User: The target is a winged helix-turn-helix transcriptional regulator from Bacillota.

Target sequence: MQCKVINSLYHTINSIKLRQKEPKILQGITTLNQSDIEFIDVLNLNPHQNATALAKLLNISRGAVSQSLGRLEKLGIIERVPVKGNLKEKIIQLTDLGKEIKKEKDLQHQQANQQMCSFLRGLKTNQLEAIMMFLDKVHTLDISRFDCLEHHCAIEEKGEQHA

Starting binder: SEIERLEAILEAINDAIDQLQDILDEIDGIEKRIKAAYKNGTDGSTKAEHKAFVDFYKKEYDHYDNQKESLKERRSEVREELRRLQ

All structures and binding outcomes here are computed rather than measured.

The first mutant changes the binder's Glu4 to Asn, Glu26 to Pro and Phe56 to Arg. Glu4 has no steady contact, Glu26 lies against target Leu18 and forms a salt bridge with Lys21, and Phe56 rests on target Ser15. Estimate whether this improves, impairs or maintains binding.

Advisor: It likely impairs binding severely, and no reliable complex is predicted. Proline may disrupt the first helix as well as removing the salt bridge, though the other substitutions could contribute. The starting binder remains the template, the design each mutant is built on and compared with.

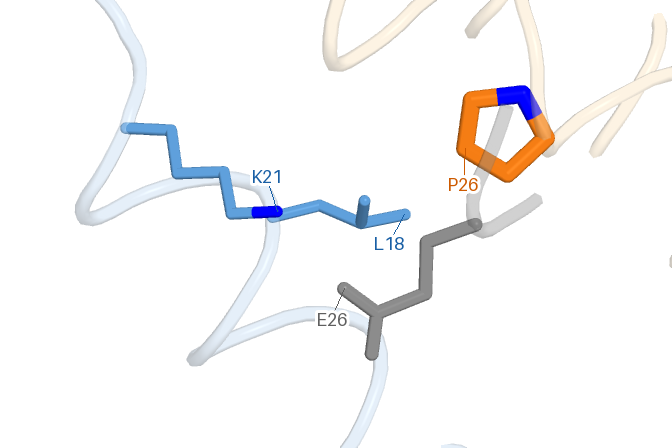
Glu26 to Pro near target Leu18 and Lys21, with the old side chain gray, the new one orange and target residues blue. Each close-up shows one of several predicted models, with close polar atoms joined by dashes; some don't hold up in repeat predictions, and the text doesn't count them.

User: Tyr64, in the binder's second helix, sits against target Leu18 and Glu22. Should Tyr64 to Phe bind worse than the template?

Advisor: No, it is predicted to bind better and becomes the template. Phe64 keeps those contacts and adds target Arg19, which binder His63 now hydrogen-bonds to. Losing the hydroxyl may let the ring settle against the nonpolar parts of these side chains.

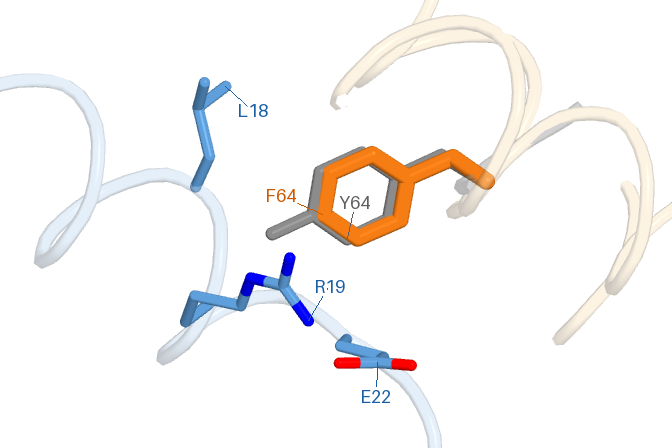
Tyr64 to Phe beside target Leu18, Arg19 and Glu22.

User: How would Ile9 to Val, Gln19 to Glu and Phe64 to Gln change the interaction? Ile9 grazes target Leu75, Gln19 meets target Pro23 and the Lys21 backbone, and Phe64 covers target Leu18, Arg19 and Glu22.

Advisor: They are predicted to weaken it. Gln64 hydrogen-bonds to target Glu22 but leaves Leu18 and Arg19, while Val9 and Glu19 make only faint contacts. Lost ring packing is a plausible cause, though not isolated here.

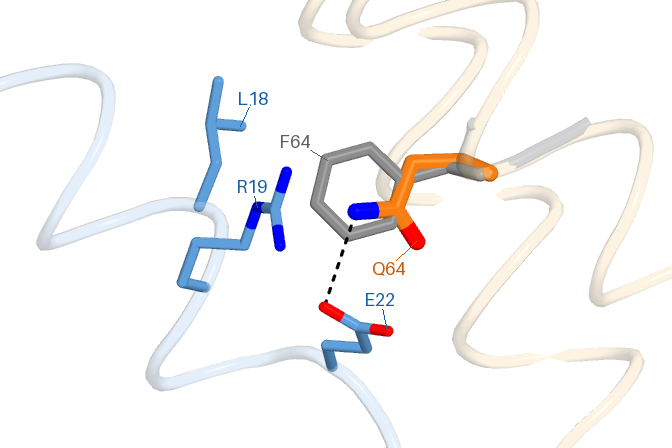
Phe64 to Gln with target Leu18, Arg19 and Glu22.

User: Is binding worse or better with Arg5 to Ala, Ala12 to Gly and Arg33 to Glu? Ala12 touches target Thr31 and makes a backbone hydrogen bond with it. Arg5 and Arg33 only brush target Lys74 and Tyr10, respectively.

Advisor: Neither; predicted binding is about unchanged, and the template stays. All three new residues touch the target lightly, suggesting that the arginines and Ala12's hydrogen bond contribute little.

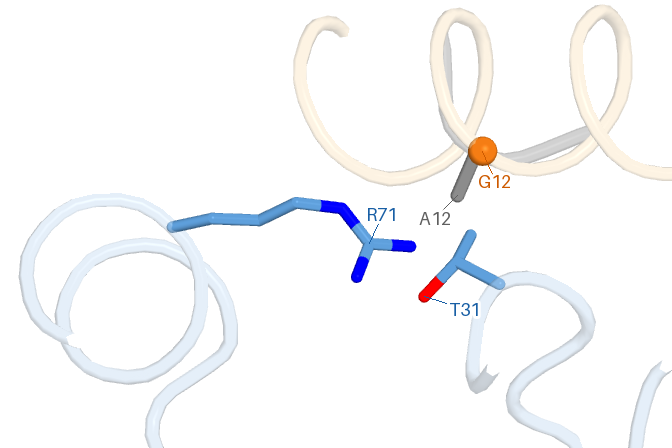
Ala12 to Gly near target Thr31 and Arg71.

User: Does Phe64 to Leu, replacing the ring that lies on target Leu18, Arg19 and Glu22, impair binding?

Advisor: Yes, modelled binding is impaired. Leu64 reaches only target Glu22, and binder Tyr57 loses its hold on target Asn14. Hydrophobicity alone seems insufficient; a flat ring apparently spans this patch better.

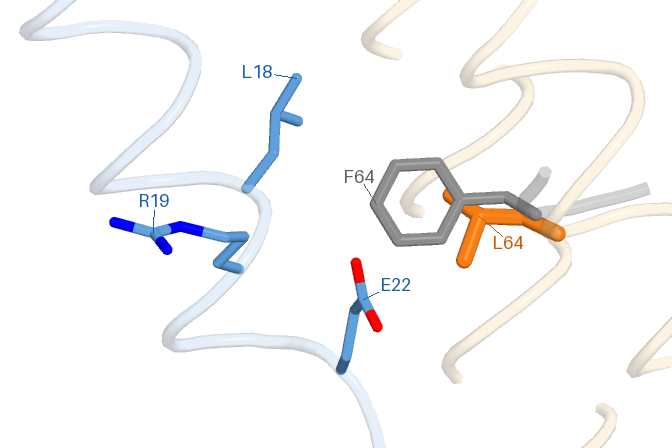
Phe64 to Leu alongside target Leu18, Arg19 and Glu22.

User: Leu20, in the binder's first helix, rests on target Pro23. Claim: the Leu20 to Gly mutant and the template bind about equally. True or false?

Advisor: False; the mutant is expected to bind worse. Gly20 makes no lasting contact, and binder Gln19 also slips off target Pro23. The proline probably needs a nonpolar partner, and glycine may loosen the helix too.

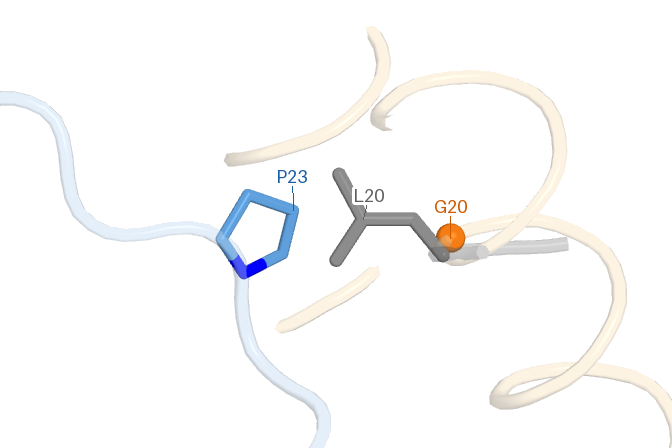
Leu20 to Gly opposite target Pro23.

User: Estimate the effect of Gly29 to Lys, Thr42 to Asp and Glu60 to Ala. Gly29 has no steady partner, Thr42 in the binder's loop touches target Glu150, and Glu60 forms a salt bridge with target Arg19.

Advisor: They likely impair binding greatly, leaving no trustworthy pose. Asp42 may repel target Glu150, and Ala60 cannot form the salt bridge, but their separate effects are unknown.

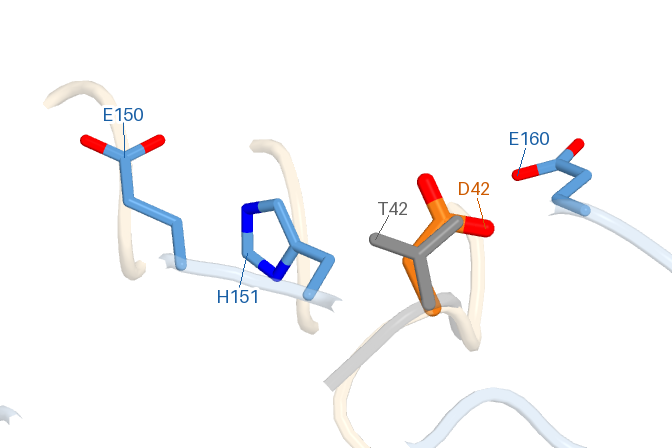
Thr42 to Asp near target Glu150, His151 and Glu160.

User: Should Ile13 to Val, Ala16 to Leu and Glu26 to Gln bind worse than the template? Ile13 touches target Thr30, Ala16 fits against target Pro23 and Thr31, and Glu26 meets target Leu18 and Lys21.

Advisor: Yes, far worse by prediction, with no dependable complex. Leucine may be too bulky for the space at position 16, and Gln26 lacks the charge that pairs with target Lys21. Either could matter, as could the smaller Val13.

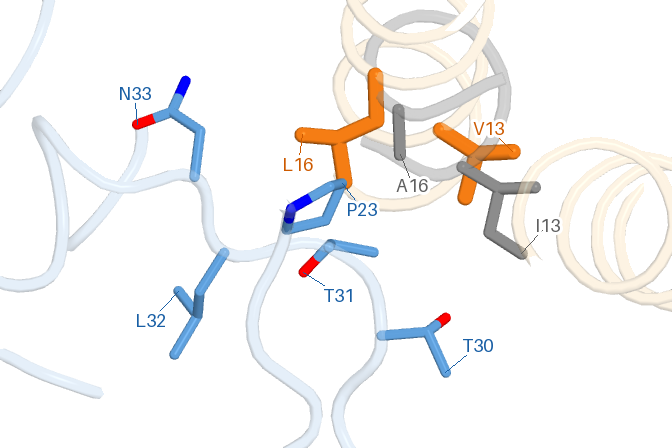
Ala16 to Leu and Ile13 to Val near target Pro23, Thr30 and Thr31.

User: How would Ile13 to Met, Glu49 to Asp and Tyr57 to Arg change the interaction? Ile13 lies on target Thr30, Glu49 lies on target Lys4, and Tyr57 hydrogen-bonds to target His11 and Asn14.

Advisor: They are predicted to strengthen it, so this becomes the template. Met13 touches target Ile29 and makes a backbone hydrogen bond with Thr31, Asp49 gains a salt bridge to target Lys4, and Arg57 hydrogen-bonds to the target's His11 backbone. These gains may together outweigh the loss of binder Glu60's salt bridge.

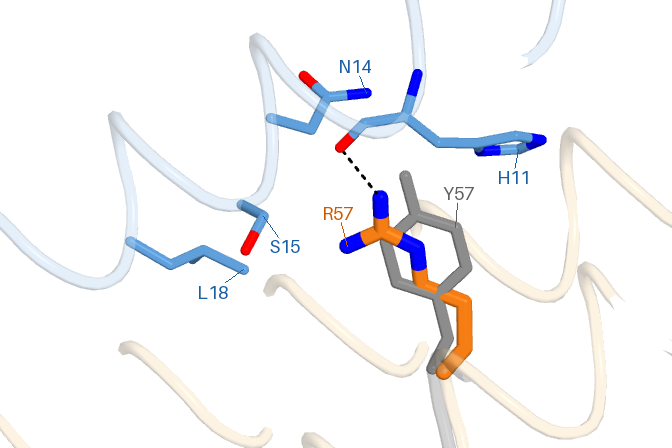
Tyr57 to Arg among target His11, Asn14, Ser15 and Leu18.

User: Is binding worse or better with Ile9 to Glu, Met13 to Ile and Asp49 to Glu? Ile9 and Met13 now both touch target Ile29, Met13 also bonds to target Thr31, and Asp49 pairs with target Lys4.

Advisor: Worse, in the prediction. Glu9 and Ile13 barely reach the target, and Glu49 touches target Lys4 without the salt bridge. This fits Met13 or Asp49 being useful, but a charge beside the target's nonpolar Ile29 and Leu75 could also explain it.

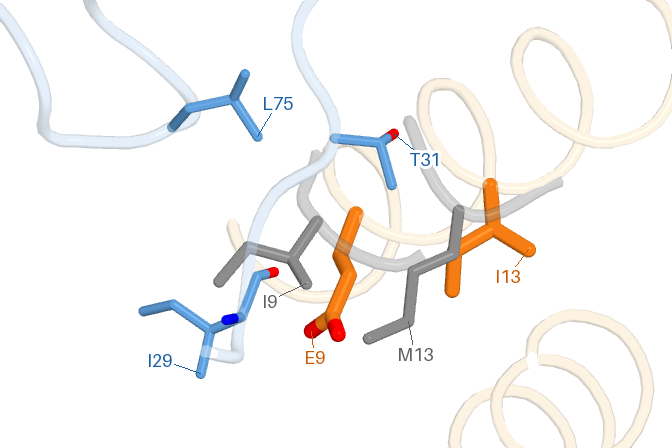
Ile9 to Glu and Met13 to Ile near target Ile29, Thr31 and Leu75.

User: Do Ala12 to Gln, Ala16 to Ser and Gln19 to Asn impair binding? Ala12 makes a backbone hydrogen bond with target Thr31, Ala16 sits against target Pro23 and Thr31, and Gln19 skims target Lys21 and Pro23.

Advisor: Yes, predicted binding suffers. Gln12 reaches target Arg71 and Leu75, and Ser16 hydrogen-bonds to target Thr31, but binder Ala8 leaves Leu75 and binder Met13 loses its bond to Thr31. Larger residues at 12 and 16 may displace the helix.

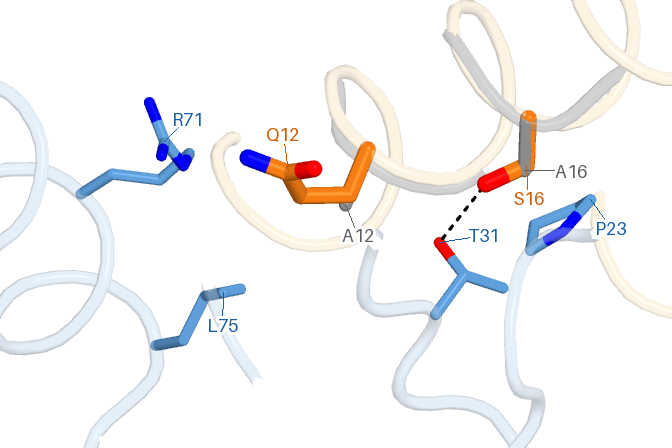
Ala16 to Ser and Ala12 to Gln with target Pro23, Thr31, Arg71 and Leu75.

User: Glu26 meets target Leu18 and Lys21, Phe53 lies across target Asn7, Ser8 and His11, and Phe56 covers target Ser15. Claim: a mutant with Glu26 to Arg, Phe53 to Arg and Phe56 to Tyr binds about as well as the template. True or false?

Advisor: False; it is predicted to bind far worse, with no credible pose. Arg26 would face the like charge of target Lys21, and Arg53 gives up aromatic packing. Tyr56's share is unknown.

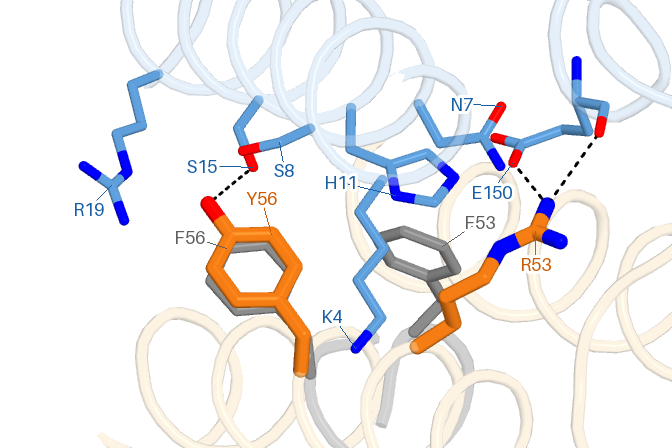
Phe53 to Arg and Phe56 to Tyr near target Asn7, Ser8, His11 and Ser15.

User: Estimate the effect of Leu20 to Tyr, Glu60 to Gly and Phe64 to Trp. Leu20 rests on target Pro23, Glu60 now hydrogen-bonds to target Ser15, and Phe64 contacts target Leu18 and Glu22.

Advisor: They likely impair binding badly, and no convincing complex emerges. The larger rings may crowd the surface around target Glu22 and Pro23, while Gly60 removes a hydrogen-bonding side chain and could destabilize the second helix.

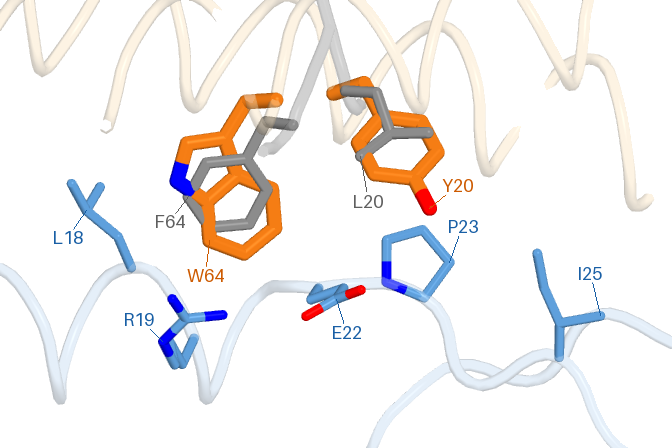
Phe64 to Trp and Leu20 to Tyr near target Leu18, Glu22 and Pro23.

User: Should Asp43 to Glu, Phe53 to Val and Arg57 to Glu bind worse than the template? Asp43 makes a backbone hydrogen bond with target Asn7, Phe53 spans target Asn7, Ser8 and His11, and Arg57 bonds to the target's His11 backbone.

Advisor: Yes, much worse in the model. Glu43 loses contact, Val53 only grazes target Asn7, and Glu57 only grazes target Leu149. Binder Ile34 also leaves target His11, so the combined changes probably undo the grip around Asn7 and His11.

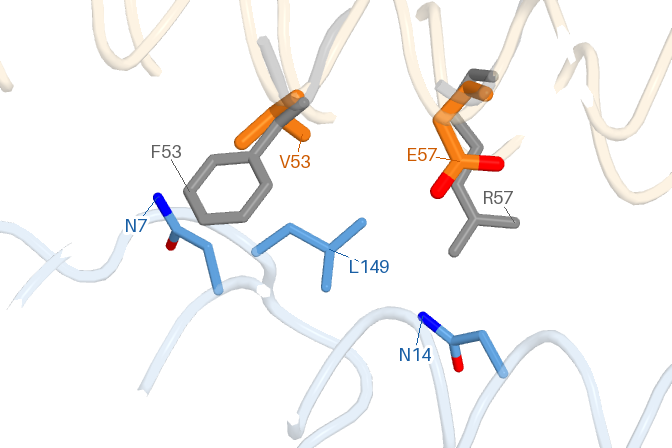
Phe53 to Val and Arg57 to Glu near target Asn7, Asn14 and Leu149, with the old binder laid onto the new pose.

User: How would Ala16 to Gly, Ser45 to Leu and Arg74 to Glu change the interaction? Ala16 touches target Pro23 and Thr31, Ser45 hydrogen-bonds to target Asn7, and Arg74 bonds to the target's Gly28 backbone.

Advisor: They are expected to strengthen it, and this mutant becomes the template. Gly16 makes only light contact, Leu45 lies against target Asn7, and Glu74 adds target Gln27 while retaining a bond to Gly28. Binder Ile9 shifts from target Ile29 to Thr30 and Leu75. Glycine may let the helix reseat, but no substitution can be credited alone.

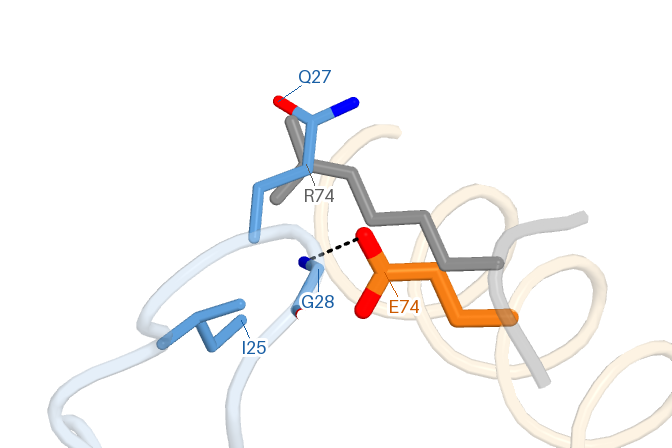
Arg74 to Glu beside target Ile25, Gln27 and Gly28.

User: Is binding worse or better with Asp49 to Glu, Phe56 to Ala and Glu74 to Met? Asp49 pairs with target Lys4, Phe56 rests on target Ser15, and Glu74 meets target Gln27 and Gly28.

Advisor: Worse, as computed. Glu49 again lacks the salt bridge, Ala56 loses contact, and Met74 trades the hydrogen bond for packing on target Ile25. Any of these losses could be responsible.

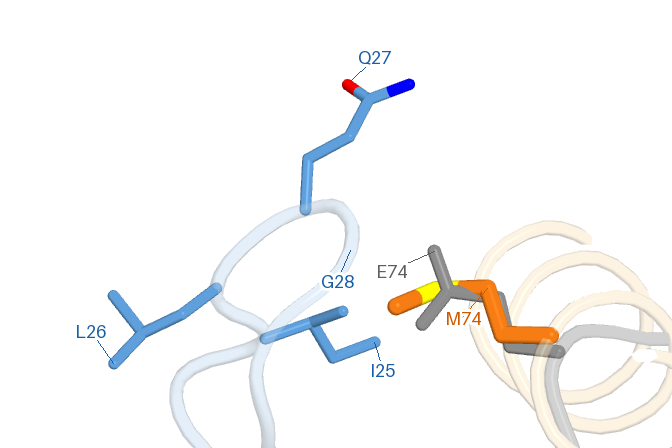
Glu74 to Met with target Ile25, Gln27 and Gly28.

User: Arg57 hydrogen-bonds to target His11, including its backbone. Does Arg57 to Tyr impair binding?

Advisor: No; predicted binding is left about intact, and the template stays. Tyr57 hydrogen-bonds to target His11 and Asn14, and binder Glu60 regains its salt bridge with target Arg19. Either long hydrogen-bond donor seems to serve, suggesting that the earlier gain with Arg57 owed more to Met13 or Asp49.

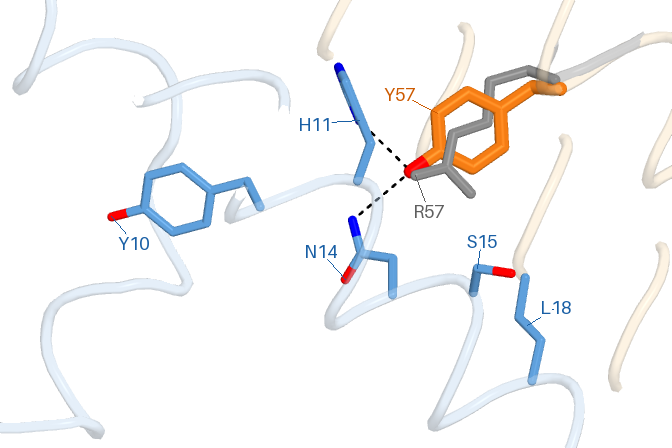
Arg57 to Tyr near target His11, Asn14 and Ser15.

User: Which design is best overall, and what does this target want from a binder?

Advisor: The best is the current template, predicted to bind far better than the start through a confidently modelled interface. It carries Ile13 to Met, Ala16 to Gly, Ser45 to Leu, Glu49 to Asp, Tyr57 to Arg, Tyr64 to Phe and Arg74 to Glu.

Final binder: SEIERLEAILEAMNDGIDQLQDILDEIDGIEKRIKAAYKNGTDGLTKADHKAFVDFRKKEYDHFDNQKESLKEERSEVREELRRLQ

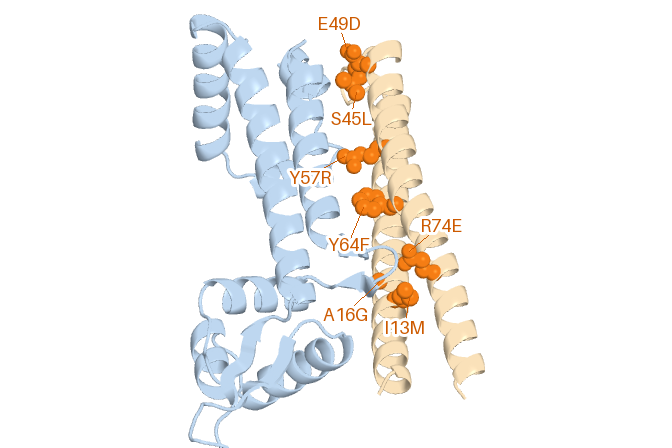
The final complex, with the target pale blue, the binder pale orange and side chains that differ from the start as orange spheres.

Single substitutions give the clearest lessons. The predictions favor Phe64 over tyrosine or leucine against target Leu18 and Glu22, and leucine over glycine at position 20 against target Pro23. Position 57 accepts arginine or tyrosine to hydrogen-bond with target His11.

Less certainly, since these positions change only in groups, they favor Phe53 and Phe56 along the target helix from Asn7 to Ser15, and acidic Glu26 and Asp49 opposite target Lys21 and Lys4. They also favor nonpolar Ile9 near target Leu75, alanine or glycine at 12 and 16 near target Thr31, and hydrogen-bonding Glu60 and Glu74 facing target Ser15 and Gly28. Binder Ile23, Ile27 and Leu71 supply further nonpolar packing but are untested.

With the same caution, the predictions argue against proline within the first helix, like charges facing target Lys21 or Glu150, larger side chains at 16, and replacing the phenyl rings at 53 and 64.